# Nanobody design against CcmA

Target, the cell shape determination protein CcmA from Bacteria division WOR-3 (possibly a single domain of it): MNKDDKIDSVIGKSTTIHGDVKVNGSIKVDGKVEGNVTSKESALIGKESTVKGNISCRSAVVGGKVQGNINAQDVIEFQSGAEMYGDVVCKGLIVEKGVFFEGNCRMSQETKESNK

Starting nanobody (VHH): DVQLVESGGGLVQPGGSLRLSCAASGRTFSDYAMGWFRQAPGKAREFVVAILDGALLLDAVSLEGRFTISRDNAKNTVYLQINSLRPEDTAVYYCASVDTGRFRIRRLGGDFDYWGQGTLVTVSS

The predicted pose of the binder on its target:
Amino acid sequence: MNKDDKIDSVIGKSTTIHGDVKVNGSIKVDGKVEGNVTSKESALIGKESTVKGNISCRSAVVGGKVQGNINAQDVIEFQSGAEMYGDVVCKGLIVEKGVFFEGNCRMSQETKESNK
Amino acid sequence: DVQLVESGGGLVQPGGSLRLSCAASGRTFSDYAMGWFRQAPGKAREFVVAILDGALLLDAVSLEGRFTISRDNAKNTVYLQINSLRPEDTAVYYCASVDTGRFRIRRLGGDFDYWGQGTLVTVSS
Repeated sequence: MNKDDKIDSVIGKSTTIHGDVKVNGSIKVDGKVEGNVTSKESALIGKESTVKGNISCRSAVVGGKVQGNINAQDVIEFQSGAEMYGDVVCKGLIVEKGVFFEGNCRMSQETKESNK
Repeated sequence: DVQLVESGGGLVQPGGSLRLSCAASGRTFSDYAMGWFRQAPGKAREFVVAILDGALLLDAVSLEGRFTISRDNAKNTVYLQINSLRPEDTAVYYCASVDTGRFRIRRLGGDFDYWGQGTLVTVSS
């Protein structure tokens, strides 16, 4: 059962967090986080949000600003207007035009075969 | 429309280096990303390296950073520098570009709008 849209935690637009956030599920950030974000599933970074720190997750959708590195186990999607300052590691990358990127992305190795 | 022409392939010794070129031409040339893929006989086309309109550089971790992409916008040309060549690098190398608002890359495969015809690199002792 695919439930990648199930959100376990939401950081609202008026919220600023100084510190690390760890979620066993998916998280949506619509506010500001100054610290690391760790999710066991998806990290959704909203268009008006800012994360200053590293993000570790299975998959990410980035619409806002990230200053730090992203380590994803699977796919990262960057939506138009996103700003990325740092390096990313992922197995797949989806990028819309209008994304500002300053850094490098390394595609992680799949062992024997990819899921087509 | 857009034409991509690769050049610079050939026979090289293991441990050697090679620089491939991809010249883009057409009535209107506008691309967001350019990249290199390769296909060995009997295998799926795999991603090698790509560069976005900015500073983002993408590479496949399995290639151990031996492949470097660079871009000369004045010449509408993208280069692939291949170092420390190994026999398993023998393949047809394809240049590709994106002219849509979105693309997707995985280690095997990618969604690019235009593809060149390829240039053969053979690595043998």

The site lay mainly along target strand segments G92–E96 and C105–M107 and the loops that follow them. It offered nonpolar side chains (L93, I94, V95, F101, M107), backbone groups available for hydrogen bonding, and charged residues such as K97, R106 and E110. The starting nanobody met it chiefly through CDR2 and CDR3, with help from CDR1 and the framework.

Residues are numbered sequentially along each chain, not by an antibody scheme. Below, the target's residues are marked as such, and all others belong to the nanobody. Every structure and ranking here was predicted by computation, and none was measured in an experiment. Each variant was built on the best design so far and compared with it.

1. F103I/I105Q changed two CDR3 residues. F103 had packed against target V95 and made a backbone hydrogen bond with it, while I105 had bonded to the backbone of target L93 and rested on target M107. The variant ranked worse than the start, and no reliable pose was predicted. Removing a ring and putting a polar amide beside a methionine may have weakened the nonpolar fit, though the two effects could not be separated.

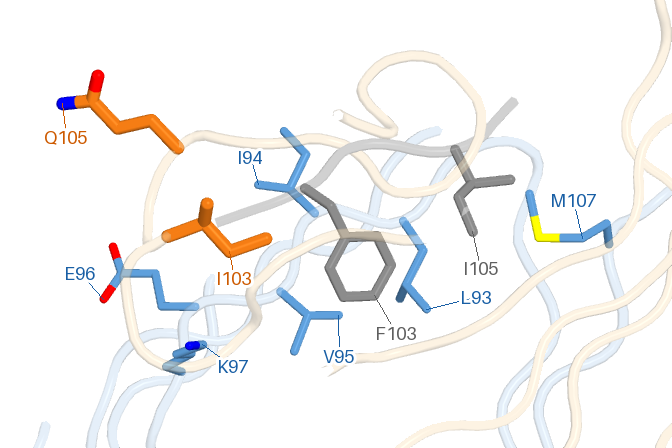
F103I/I105Q is overlaid on the starting pose near target L93, V95 and M107, with old side chains in gray, new ones in orange and target residues in blue. These views use one predicted model apiece and draw its polar contacts as dashes; only those that persist from model to model count as bonds in the text.

2. Y32L/R106I paired a CDR1 mutation with one in CDR3. Y32 had lain against target V95 and K97 and hydrogen-bonded to the backbone of target E96, and R106 had formed a salt bridge with target E110. This pair also ranked worse, with the nanobody's placement left uncertain. Leucine lacks tyrosine's ring and hydroxyl, and isoleucine is uncharged and branches close to the backbone. Either substitution could have been responsible.

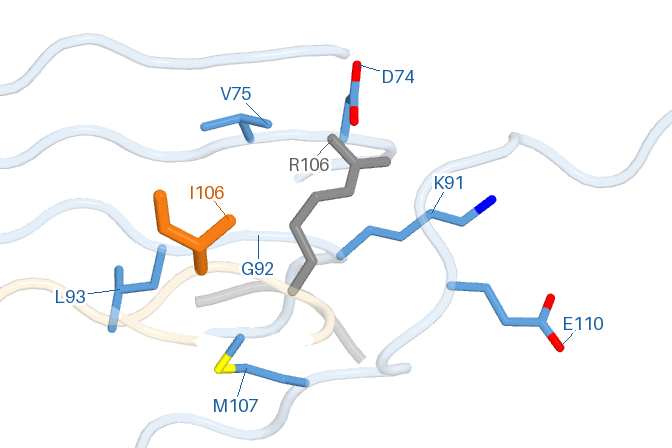
R106I is shown with target D74, K91, M107 and E110.

3. I105F put an aromatic ring in place of the isoleucine that touched target M107 and shared a backbone hydrogen bond with target L93. The result ranked worse, and the prediction did not settle on a trustworthy pose. Since the side chain stayed nonpolar, the likely problem was shape: a large, flat ring may not fit the space that suited isoleucine.

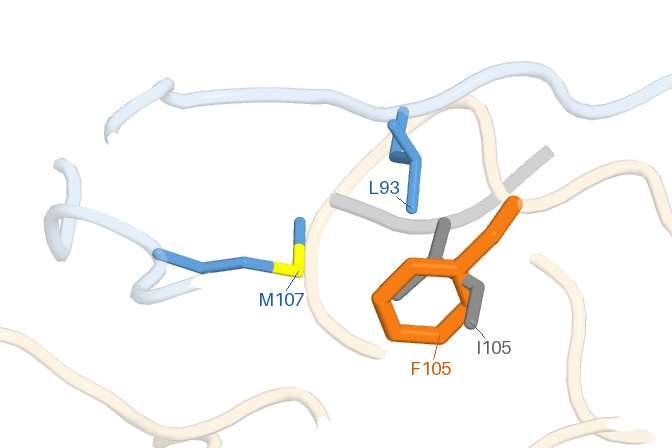
I105F is shown beside target L93 and M107.

4. G101A added a methyl group to a CDR3 glycine whose backbone was hydrogen-bonded to that of target K97. It ranked better and became the best design so far. A101 made the same bond and gained no contact, so the contacts did not explain the improvement. Alanine allows fewer backbone conformations than glycine, which may have helped a little in this setting.

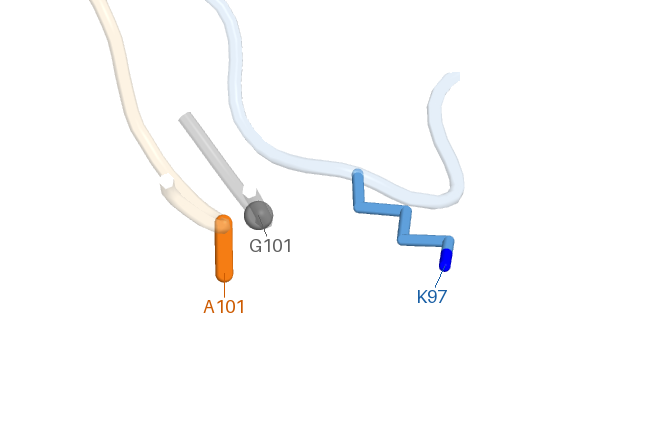
G101A is shown next to target K97.

5. Y32W/L56F enlarged one side chain in CDR1 and another in CDR2. In the design carrying A101, Y32 had no consistent contact with the target, and L56 only grazed target C105. The variant ranked better, and both mutations were carried forward. W32 packed against target V95, E96 and K97, and F56 against target F101. The larger rings probably reached surface that the old side chains had left uncovered, but neither was tested alone.

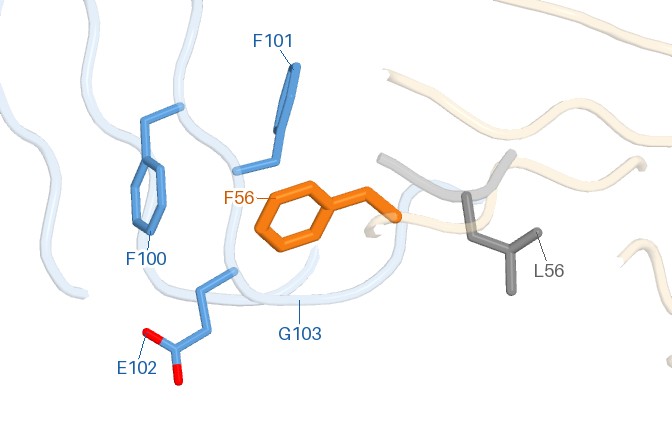
L56F is shown with target F100, F101, E102 and G103.

6. A101S/R106N placed small polar side chains at two CDR3 positions. A101 had held the backbone bond to target K97, and R106 had by this point been forming salt bridges with target D74 and E110. The ranking was about the same, so the mutations were not kept. S101 retained the backbone bond, while N106 only brushed target K91, G92 and M107. Elsewhere, F56 gained a contact with target F78, and W32 lost its contact with target E96. The arginine's salt bridges thus appeared dispensable here, although other changes may have offset their loss.

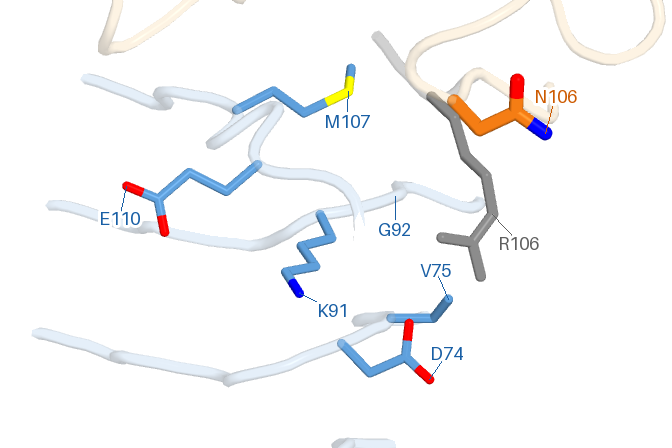
R106N is shown among target D74, K91, G92, M107 and E110.

7. I105N exchanged the CDR3 isoleucine for a polar residue of similar size. I105 had been packing against target L93 and M107 as well as bonding to the backbone of target L93. This variant ranked far worse and yielded no dependable pose. An amide between nonpolar side chains would give up water without finding good hydrogen-bond partners. Taken with the phenylalanine and glutamine variants, this suggested that position 105 needed both the shape and the hydrophobicity of isoleucine.

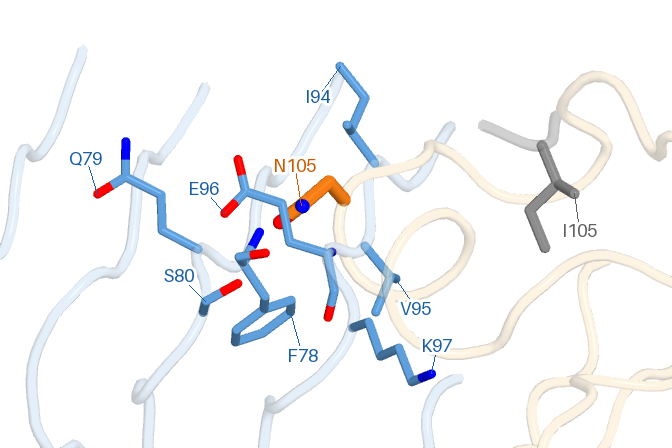
I105N is overlaid on the earlier design's pose, with target F78, I94, V95, E96 and K97 among the residues drawn.

8. D99E/F103L made two conservative changes in CDR3. D99 had no regular partner on the target, whereas F103 had packed against target V95 and bonded to its backbone. The pair ranked far worse. E99 likewise made no lasting contact, and L103 kept the backbone bond but not the packing. In CDR1, W32 lost its hold on target V95, E96 and K97. That suggested a disturbance spreading to the neighboring loop, without showing which mutation caused it.

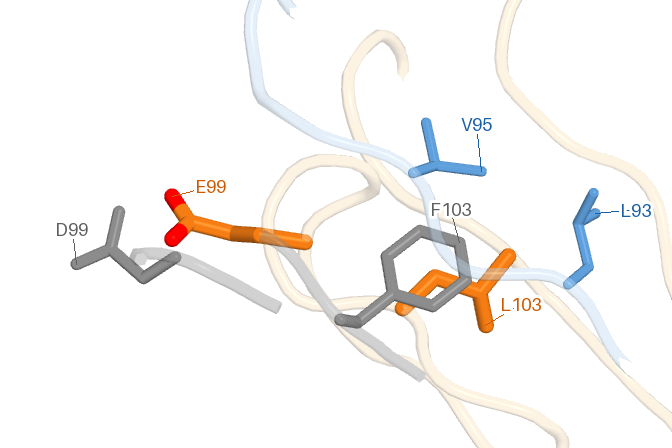
D99E/F103L is shown with target L93 and V95.

9. L57D introduced a negative charge into CDR2, where L57 had made a backbone hydrogen bond with target C105. The design ranked worse for it. D57 lost that bond and was only in glancing contact with target N104 and C105. Aspartate generally favors extended strand geometry less than leucine does, so it may have loosened the pairing of the backbones.

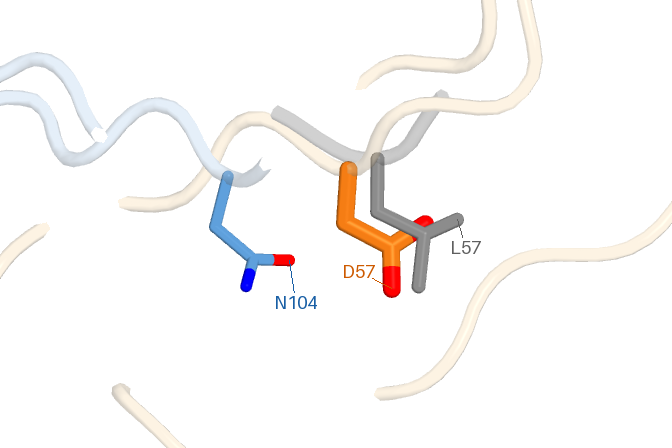
L57D is shown beside target N104.

10. R102M/R104Q neutralized two CDR3 arginines. R102 had formed a salt bridge with target E77 and packed against target E96, and R104 had lain along target I94. Together the mutations ranked far worse, and no credible pose emerged. Losing positive charge near the target's glutamates was a plausible cause, as was losing the packing provided by arginine's long side chain. The share of each position remained unknown.

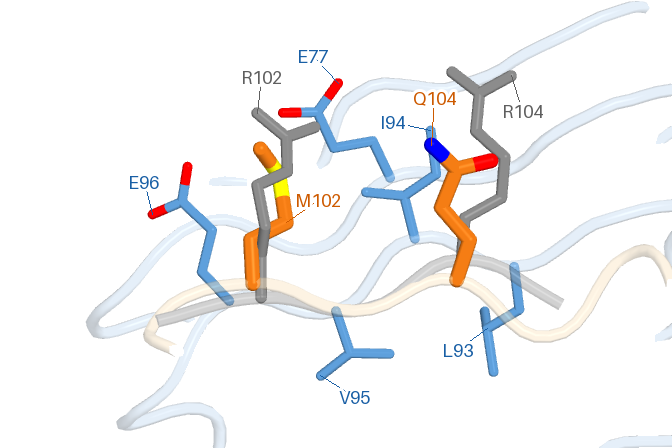
R102M/R104Q is shown with target E77, I94 and E96.

11. F56V/R106I put branched aliphatic residues in CDR2 and CDR3. F56 had packed against target F101, and R106 had paired with target D74 and E110. The variant ranked far worse, with no convincing placement on the target. Valine may have been too short to reach the target's ring. Isoleucine at 106 may also have been a poor fit, since both variants containing it ranked worse. Charge loss alone seemed an incomplete explanation, because the variant with N106 had held its ranking.

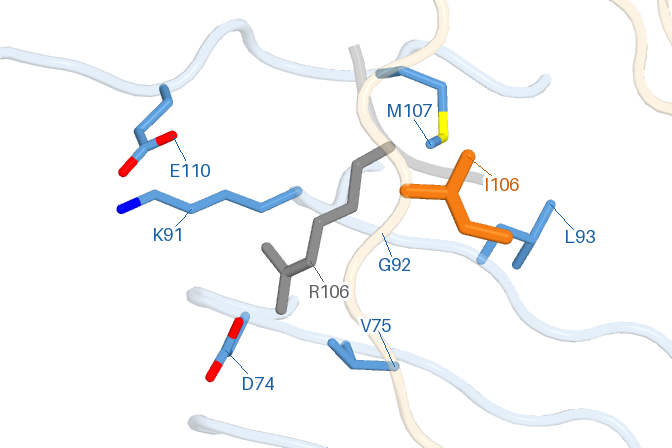
R106I is shown near target D74, K91, G92 and E110.

12. L58N/D59S altered adjacent CDR2 residues. L58 had packed against target L93, C105 and M107, and D59 had made backbone hydrogen bonds with target C105 and M107. This combination ranked far worse and left the pose unresolved. Serine can in principle make the same backbone bonds, so placing asparagine against a nonpolar patch was the more obvious suspect. A role for the aspartate side chain could not be excluded.

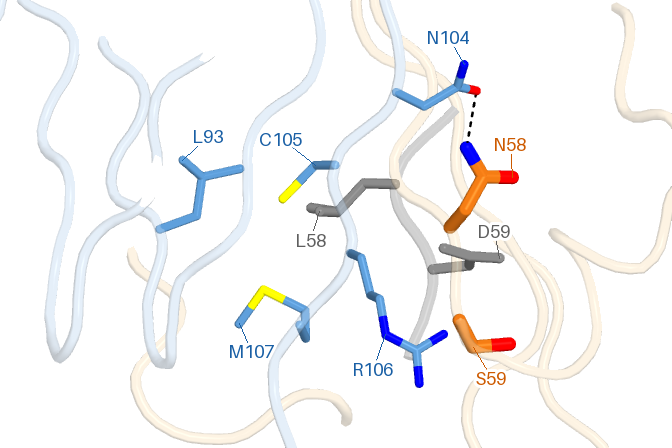
L58N/D59S is shown with target L93, C105, R106 and M107.

13. L52D replaced a CDR2 leucine that had rested against target F101. On its own, the mutation ranked far worse, and the complex could not be modelled with confidence. A short, charged side chain probably both removed the packing and was costly to bury against an aromatic ring.

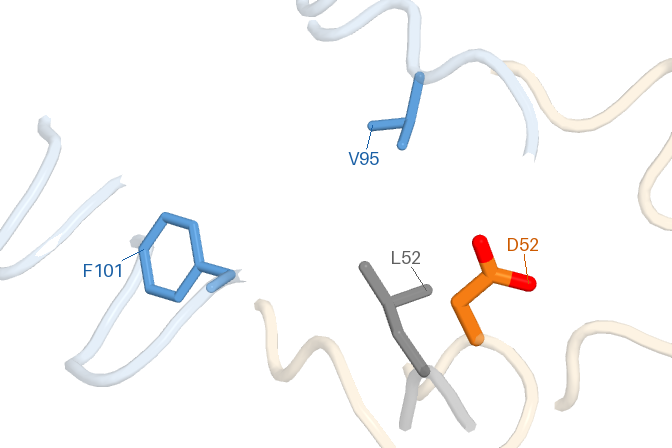
L52D is shown near target V95 and F101.

14. A101G/F103L restored the original CDR3 glycine and revisited leucine at 103. A101 had bonded to the backbone of target K97, and F103 had both bonded to and packed against target V95. The ranking stayed roughly level, and the best design so far was retained. G101 and L103 kept their backbone bonds, but the packing on target V95 disappeared, as did that of R102 on target E96. Leucine was therefore tolerated alongside glycine. This hinted that the drop in variant 8 involved D99E, or that glycine helped the loop accommodate L103.

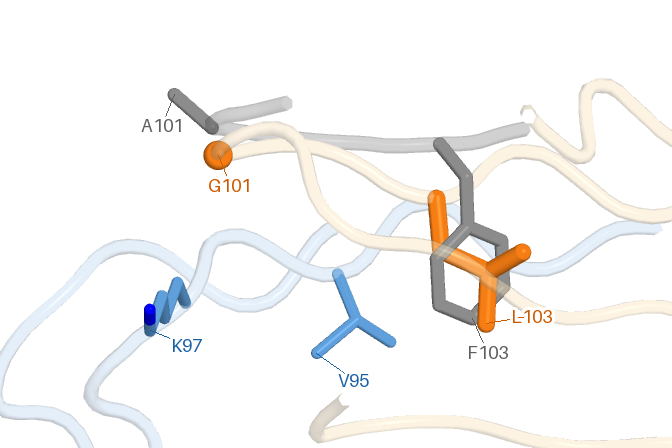
A101G/F103L is shown with target V95 and K97.

15. R107Y/L108F placed two aromatic residues further along CDR3. R107 had packed against target Q109, and L108 had made no stable contact. The variant ranked far better, and both mutations were kept. Y107 still packed against target Q109 and F108 now packed against target E110, while W32 lost its contact with target E96. The rings may have covered the carbon-rich portions of these polar side chains or steadied CDR3. The modest change in contacts did not fully account for so large a gain, and neither mutation was isolated.

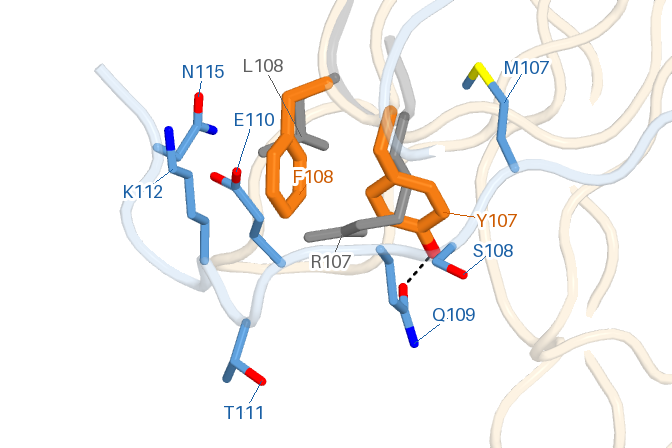
R107Y/L108F is shown along the target segment that includes M107, S108, Q109 and E110.

The best design overall was variant 15, which carried Y32W/L56F/G101A/R107Y/L108F. It ranked far better than the start, and its interface was predicted with confidence.

Final sequence: DVQLVESGGGLVQPGGSLRLSCAASGRTFSDWAMGWFRQAPGKAREFVVAILDGAFLLDAVSLEGRFTISRDNAKNTVYLQINSLRPEDTAVYYCASVDTARFRIRYFGGDFDYWGQGTLVTVSS

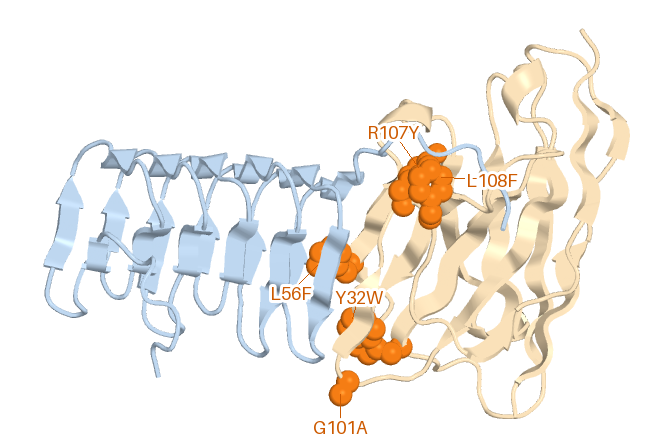
The whole final complex is shown with the target in pale blue, the nanobody in pale orange and the side chains that differ from the start as orange spheres.

For this target, the predictions favored backbone pairing on both sides of a well-covered nonpolar patch. In the final model, CDR3 residues A101, F103 and I105 bonded to the backbone of target K97, V95 and L93, while D59 and V61 paired with the segment containing target C105 and M107. Isoleucine was preferred at 105 and leucine at 52, and the top-ranked design kept L57 and L58. Position 101 made its backbone bond with each small residue tried, and alanine ranked better than glycine in the only direct comparison.

Around that core, the predictions favored aromatic side chains, though these were introduced only in pairs. W32 lay on target V95 and K97, F56 covered target F78, L93, V95, F101 and C105, and Y107 and F108 met target Q109 and E110. Complementary charges lined the edge: D59 with target R106, D99 with target K97, R102 with target E77 and E96, and R106 with target D74 and E110. The last of these could be given up in one variant with little change in ranking.

The clearest things to avoid, according to the predictions, were aspartate at 52 or 57 and asparagine or phenylalanine at 105. Paired mutations also argued, less firmly, against making 58 polar, shrinking 56, lengthening D99, placing isoleucine at 106, or removing the arginines at 102 and 104 together.